Interviewer: What surface of the target does the binder cover?

Designer: The target is a VOC family protein from Sphingomonadales. The binder, a helical minibinder of 79 residues, lies across several of its strands and the neighbouring loops, a surface that mixes aromatic and aliphatic side chains with a pair of arginines. Every structure and binding change discussed here is a computed prediction, not an experimental observation.

Interviewer: The target sequence is: MEAPAERVPTDVRRLTILVRDIDASLRLYRDVLGLKVNYDAPVTVSGVALPAGVPGNRTRLVLLNGNDPWLGWIGLMQFIDPPLPDPGPPPTRLSLGGHVLVLNTDDAVKRCAMARQVPGVRFTAEPRLQVYPGRGGGPPIRVMGCAFFDPDGTFIELNQILD

The starting binder, our first baseline, is: GKEMTFYDASRLLRYLVELAKNTKSKALKKHLKDMKQHVINFDAQAAYAPKDYAAEERKFVKQFEKMLGKFKYLYAKAN

Predicted complex (target, then binder):
């Protein structure tokens, strides 16, 4: 059996976001962004593998995938009993250690308008056309992009590659 | 020796999905979906929860091997 031509030792399977209210998060990730829920169940954490909450903490974990069935998933995890401490107001700026989640979508203007209706979503950039040089002398690459914080302060760049 | 791990099963499943990607067999398609859900369920629970990861992994693998046997049967019938 031949090895793949270009392998690296590590893949990004998912990013898991600790959230205040998983149903609020689902309004964005499932309902606006159209990600598919592939797992939704209670999980009681041991306290050994995840340095959050207390041993035996009851949680709800939701996993969502886009078009790739194996990689690039989003996890949403809410600590239920007890809840995690309230971190205060979500940020209005990025800081060191922060994350920028870059997502591709089919209709950025439409999804942006839907996202604006989700409580706690805070926009930093309205949909705007960007044009980049084409690869190998090909036609320019056109992107309709917008950006916002999700309800828990995760920053999202939402992009539509235009043909 | 080399016992199958969760990661071995996950990699094998990716191969089986590709091997059977053009199947018209509804039974095989459903079984592959069930095998994937079995992998997802263990991955989700094992990441944060297990008191005894090795014991839970052995249970996962035992069921996965049964599902692999059914895959072989359904694949042979479809081809």
């Amino acid at each position: 059996m031949e090895a793949p031509a270009e392998r690296v030792p590590t893949d990004v399977r998912r990013l898991t976001i600790l959230v205040r209210d998983i149903d609020a998060s689902l309004r964005l990730y499932r309902d606006v962004l159209g990600l598919k829920v592939n797992y939704d169940a209670p999980v009681t954490v041991s306290g050994v593998a995840l340095p959050a909450g207390v041993p035996g903490n009851r949680t709800r974990l939701v996993l969502l995938n886009g078009n790739d069935p194996w990689l690039g998933w989003i996890g949403l995890m809410q600590f239920i009993d007890p809840p995690l401490p309230d971190p205060g107001p979500p940020p209005t700026r990025l800081s060191l250690g922060g994350h920028v989640l870059v997502l591709n979508t089919d209709d950025a203007v439409k999804r942006c308008a839907m996202a604006r209706q989700v409580p706690g979503v805070r926009f930093t950039a309205e949909p705007r056309l960007q044009v980049y040089p084409g690869r190998g002398g090909g036609p320019p690459i056109r992107v309709m992009g917008c950006a916002f914080f999700d309800p828990d302060g995760t920053f999202i760049e939402l992009n539509q590659i235009l043909d | 020796g080399k016992e199958m791990t969760f990661y071995d099963a996950s990699r094998l499943l990716r191969y089986l999905v590709e091997l059977a990607k053009n199947t018209k067999s509804k039974a095989l398609k459903k079984h592959l979906k069930d095998m994937k859900q079995h992998v997802i369920n263990f991955d989700a629970q094992a990441a944060y929860a297990p008191k005894d990861y090795a014991a839970e992994e052995r249970k996962f693998v035992k069921q996965f091997e049964k599902m692999l046997g059914k895959f072989k049967y359904l694949y042979a019938k479809a081809n």

How do the two meet?

Designer: The binder's first helix rests L13, R14 and V17 on target W70. Its second helix runs from K36, beside target P69, past I40, N41 and A44 on target Y39, to Y48, which lies against target V45, L50, L61 and M77. Binder D43 pairs with target R13 and R14. Both chains have an R14, so the two need keeping apart.

Interviewer: Is binding to the target diminished in the K72E variant?

Designer: No, it is predicted to be undiminished. Binder position 72 is in the third helix, and neither lysine nor glutamate makes lasting contact with the target. That probably explains why reversing the charge matters so little. The baseline stays.

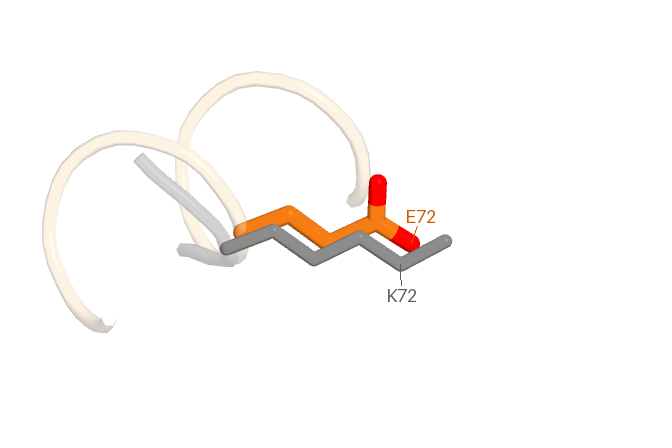
K72E, with no target residue near enough to draw; in the close-ups, old side chains are gray, new ones orange and target residues blue. In every panel, a dashed line is a polar contact in that particular model; a bond that most other predictions lack is treated as absent in the text.

Interviewer: Does the A47E substitution tend to improve or spoil binding?

Designer: It seems to do neither in the predictions. The alanine, in the binder's second helix, only grazes target R14 and A49, while glutamate forms salt bridges with target R13 and R14. The charges match, but binder D43 already engages those arginines, and the cost of stripping water from charged groups may cancel the benefit. It is not kept.

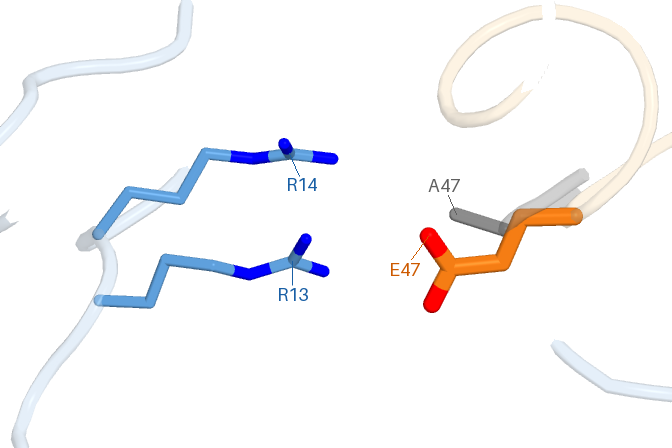
A47E beside target R13 and R14.

Interviewer: Should K36L go into the affinity-maturation round?

Designer: It is optional; predicted binding seems unaffected. The binder's lysine hydrogen-bonds to the backbone of target P69 and lies against P69 and W70. Leucine keeps only the W70 contact, while binder Y48 gains a hydrogen bond to target R14. Losses and gains may balance, and the baseline keeps its lysine.

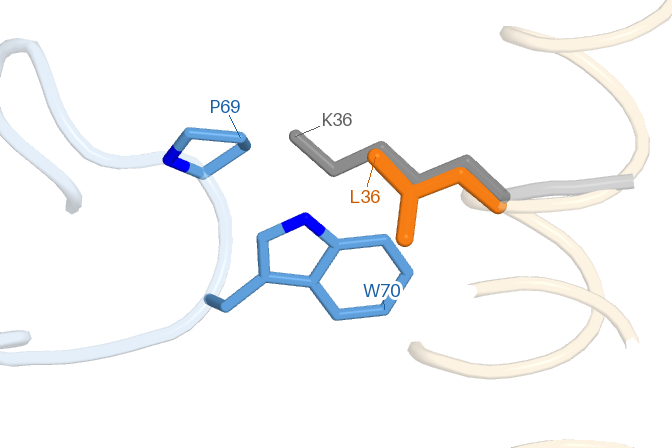
K36L with target P69 and W70.

Interviewer: What's the effect of L13I on binding?

Designer: Neutral, as modelled. Both leucine and isoleucine rest on target W70 from the binder's first helix. They are equally sized and nonpolar, and the broad tryptophan ring apparently accepts either branching pattern. Leucine remains.

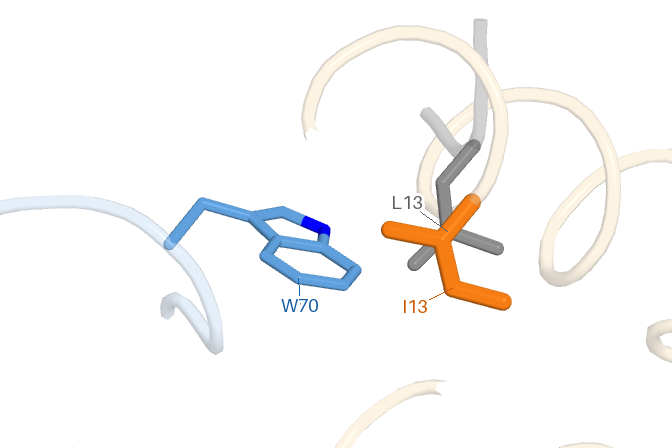
L13I next to target W70.

Interviewer: Is the A49D variant a stronger binder than the baseline?

Designer: No, it is predicted to be about equivalent. The binder's alanine, late in the second helix, brushes target V43, T44 and S46. Aspartate hydrogen-bonds to target S46 and to the backbone of target A49, and also leans on that residue. These bonds may simply replace ones made with water, so a richer set of contacts need not mean an advantage. It is left out.

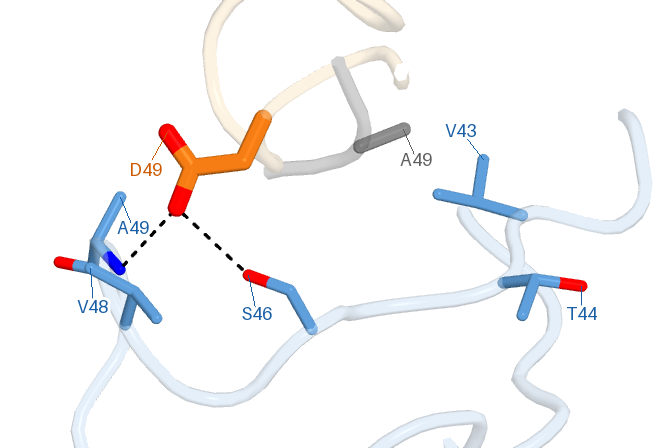
A49D among target V43, T44, S46, V48 and A49.

Interviewer: Is binding diminished in the Y48T variant?

Designer: Yes, the prediction is that it is greatly diminished. The binder's tyrosine fits against target V45, L50, L61 and M77, and its backbone hydrogen-bonds to that of target S46. With threonine there is no reliable bound arrangement, so I cannot describe new contacts. A short, branched side chain presumably leaves this hydrophobic patch unfilled. Tyrosine stays.

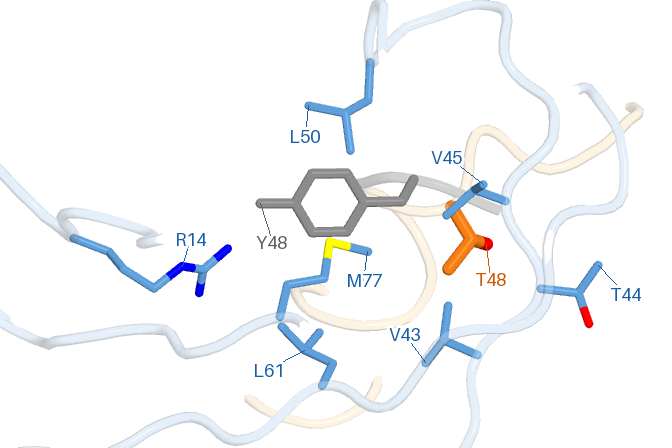
Y48T with target R14, V43, T44, V45, L50, L61 and M77.

Interviewer: Does A44Y tend to improve binding or spoil it?

Designer: It is predicted to spoil it badly. The alanine in the binder's second helix sits against target Y39, and with tyrosine the binder's placement becomes uncertain. My inference is that the helix comes too close to the target here to accommodate a ring. The substitution is dropped.

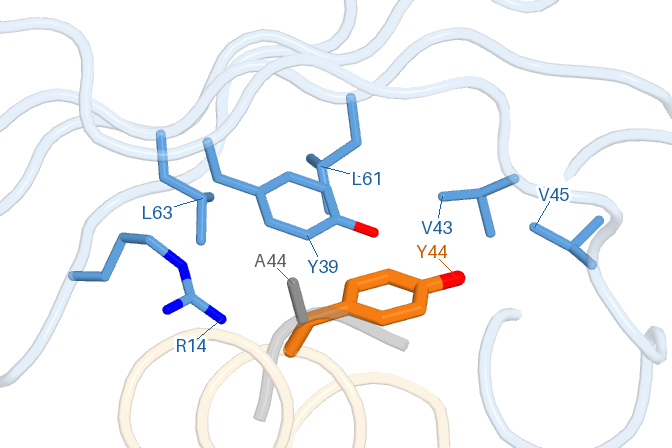
A44Y with target R14, Y39, V43, V45, L61 and L63.

Interviewer: Should Y48H go forward into affinity maturation?

Designer: No; it seems to undermine predicted binding, plainly though less severely than threonine. The tyrosine's contacts with target V45, L50, L61 and M77 give way to a complex that cannot be modelled with confidence. Histidine retains a flat ring, which may soften the loss, but it is smaller and more polar, and so probably a poorer match for those side chains.

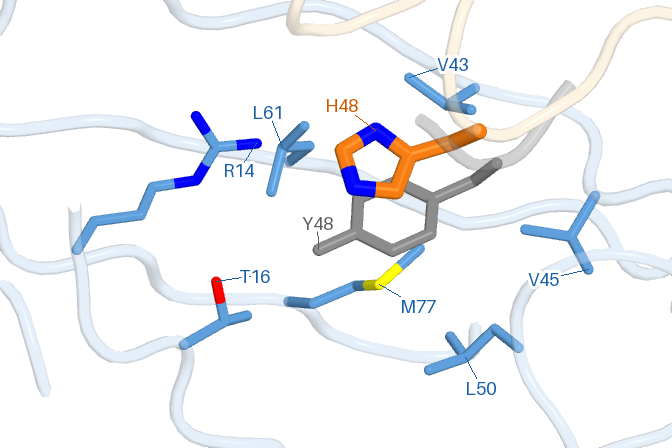
Y48H with target R14, T16, V43, V45, L50, L61 and M77.

Interviewer: What does A44E do to binding?

Designer: Negative, and strongly so in the prediction. Alanine's contact with target Y39 is again replaced by an unsettled complex. Glutamate and tyrosine differ chemically, but both are much larger than alanine, so lack of room is the simplest shared explanation. Burying a charge could add to the cost. Alanine stays.

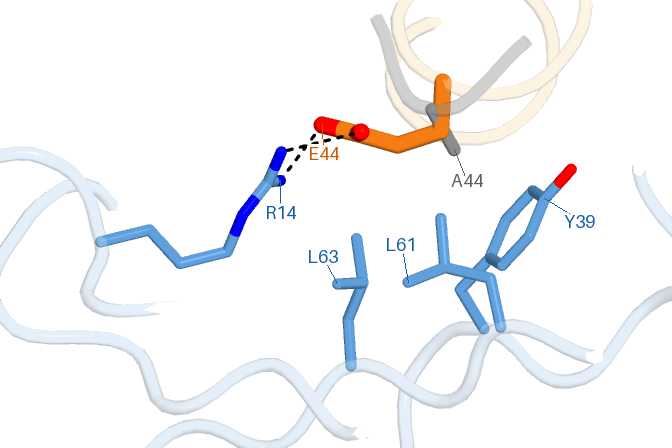
A44E with target R14, Y39, L61 and L63.

Interviewer: Is the Y48Q variant a stronger binder than the baseline?

Designer: No, it is expected to be much weaker, and it has no dependable docked position. Glutamine reaches farther than threonine, but offers a flexible, polar amide where tyrosine lays a broad ring against the target's hydrophobic side chains. Length alone appears insufficient, so the baseline is unchanged.

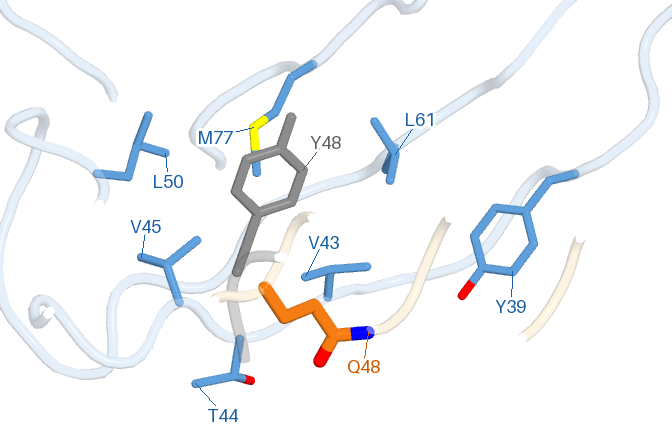
Y48Q with target Y39, V43, T44, V45, L50, L61 and M77.

Interviewer: And is binding diminished with Y48K?

Designer: Yes, sharply diminished in the model, which leaves its contacts unresolved. Lysine has a hydrocarbon stem, but it would bring a positive charge to the patch around target L50, L61 and M77, near target R14. Taken with threonine, histidine and glutamine, this suggests the site wants a large, mostly nonpolar ring. Lysine is not adopted.

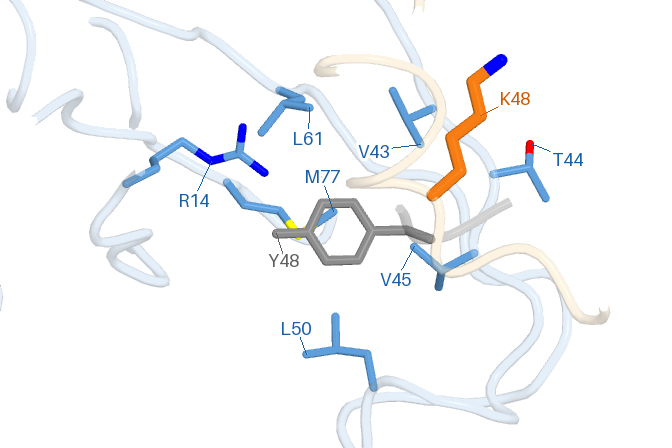
Y48K with target R14, V43, T44, V45, L50, L61 and M77.

Interviewer: Does the K21E substitution tend to improve or spoil binding?

Designer: Neither, according to the prediction. Position 21 lies in a binder loop after the first helix and has no persistent target partner with either side chain. As at position 72, a charge reversal out of contact seems to go unnoticed. The starting design is still the baseline.

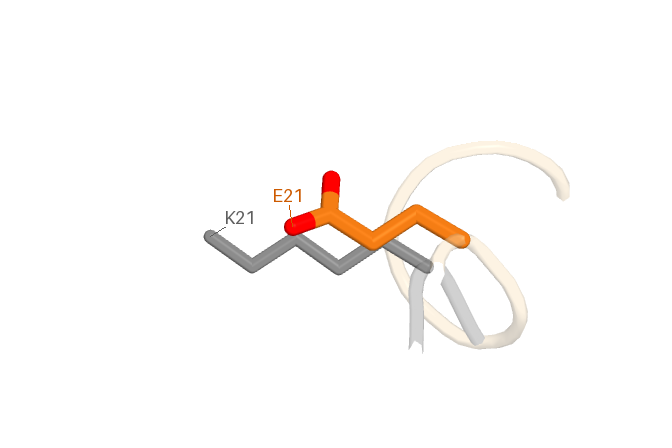
K21E, with no target residue close enough to be shown.

Interviewer: Should K36R go into the affinity-maturation round?

Designer: Yes; it seems to give a large boost to predicted binding. Like lysine, the binder's arginine hydrogen-bonds to the backbone of target P69 and lies against P69 and W70, so the contacts alone do not explain the gain. Its flat guanidinium group can stack on rings and donate hydrogen bonds in several directions, which may suit this loop better than either lysine or leucine. K36R becomes the baseline.

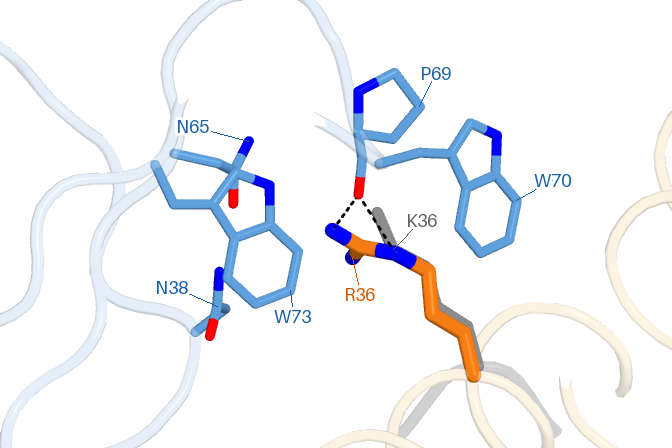
K36R with target N38, N65, P69, W70 and W73.

Interviewer: What's the effect of P50F?

Designer: Positive, by prediction. The proline, in the binder loop after the second helix, has no stable target contact, and phenylalanine only skims target S46. That is too little to account for a clear improvement. Removing proline's backbone constraint might help nearby binder Y48 settle, but that is conjecture. The baseline is now K36R/P50F.

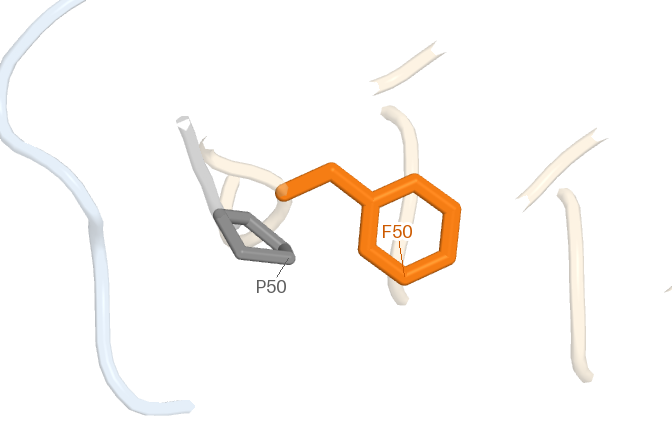
P50F, with no target residue within drawing distance.

Interviewer: Is the V17W variant a stronger binder than that baseline?

Designer: Yes, it is predicted to be stronger. Valine in the binder's first helix touches only target W70, whereas tryptophan covers both P69 and W70. The wider ring probably buries more of this loop's nonpolar surface. Binder D43 loses its salt bridge to target R14, yet the variant still comes out ahead, and V17W joins the baseline.

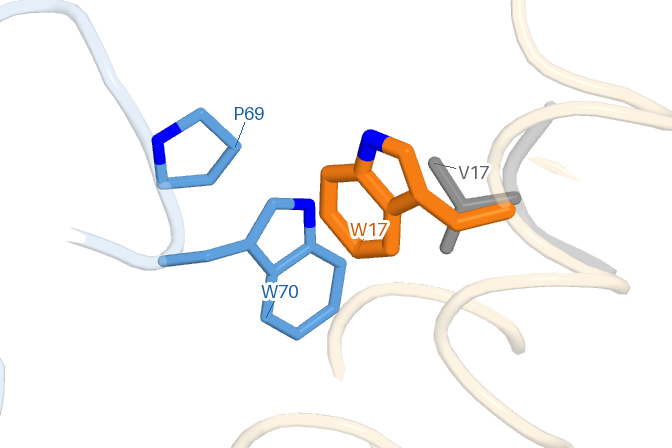
V17W against target P69 and W70.

Interviewer: Is binding diminished in the Q37Y variant?

Designer: Yes, it is computed to be diminished. The glutamine in the binder's second helix hydrogen-bonds to the backbone of target N38. Tyrosine gives up that bond and rests on target Y39 instead. Elsewhere, binder N41 gains a hydrogen bond to target Y39, and binder Y48 gains contact with target V43. These additions apparently do not compensate, which suggests that the bond to the backbone helps hold the helix in place. Glutamine stays.

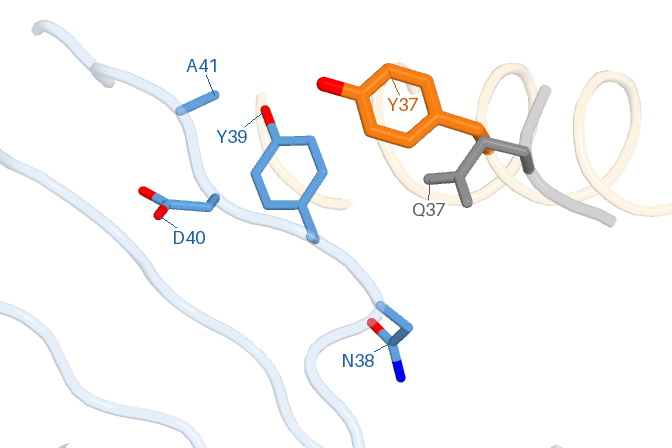
Q37Y with target N38, Y39, D40 and A41.

Interviewer: Does the binder's R14L substitution tend to improve or spoil binding?

Designer: It tends to spoil it in the predictions. Both arginine and leucine contact target W70 from the first helix, so no lost partner explains the decline. Arginine may offer a favorable interaction between its positive charge and the aromatic ring, which leucine cannot supply. Arginine is retained.

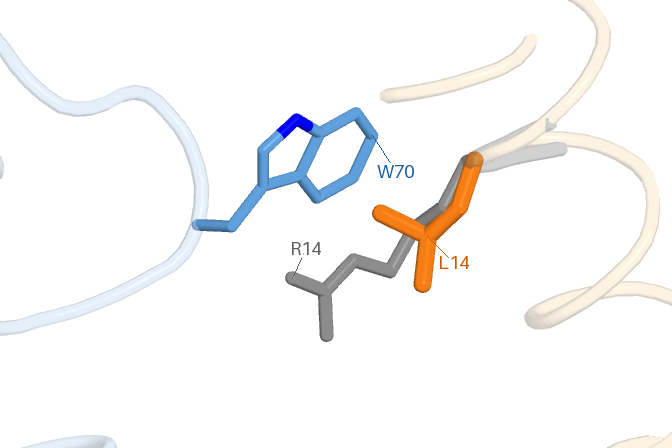
Binder R14L beside target W70.

Interviewer: Which design is best overall?

Designer: The K36R/P50F/V17W variant, which is predicted to bind far better than the starting design and has a confidently modelled interface. In that complex, binder R36 also hydrogen-bonds to target N65, binder Q45 to target Y39 and the backbone of P42, and binder Y48 to target R14.

Its sequence is: GKEMTFYDASRLLRYLWELAKNTKSKALKKHLKDMRQHVINFDAQAAYAFKDYAAEERKFVKQFEKMLGKFKYLYAKAN

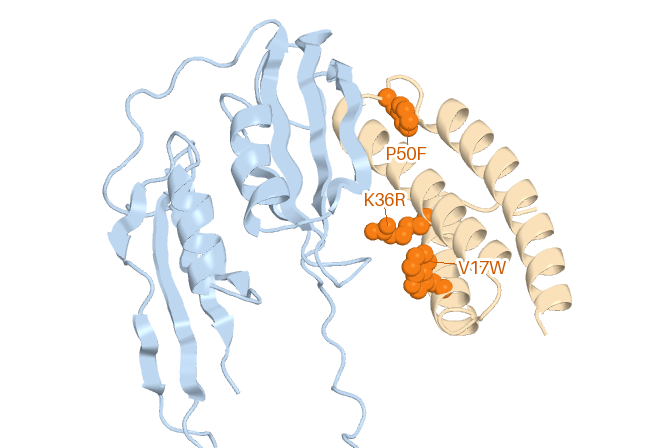
The whole final complex, with the target pale blue, the binder pale orange and the side chains that differ from the start as orange spheres.

Interviewer: What does this target want from a binder?

Designer: The predictions favor two well-covered patches joined by a close-fitting helix. At one, binder position 48 needs a large aromatic side chain against target L50, L61 and M77, with tyrosine the best of those tried. At the other, target P69 and W70 favor arginine at binder position 36 and tryptophan at 17, while W70 also prefers arginine to leucine at 14 and accepts leucine or isoleucine at 13. Between them, the binder does best with a small alanine at 44 against target Y39 and a glutamine at 37 bonding to the target backbone. Phenylalanine at binder position 50 is favored too, for unclear reasons.

Added acidic contacts at binder positions 47 and 49 bring no predicted benefit, nor do charge reversals at 21 and 72. The predictions argue against an aromatic replacement at 37 and, most strongly, against bulk at 44 or a smaller, polar or charged side chain at 48.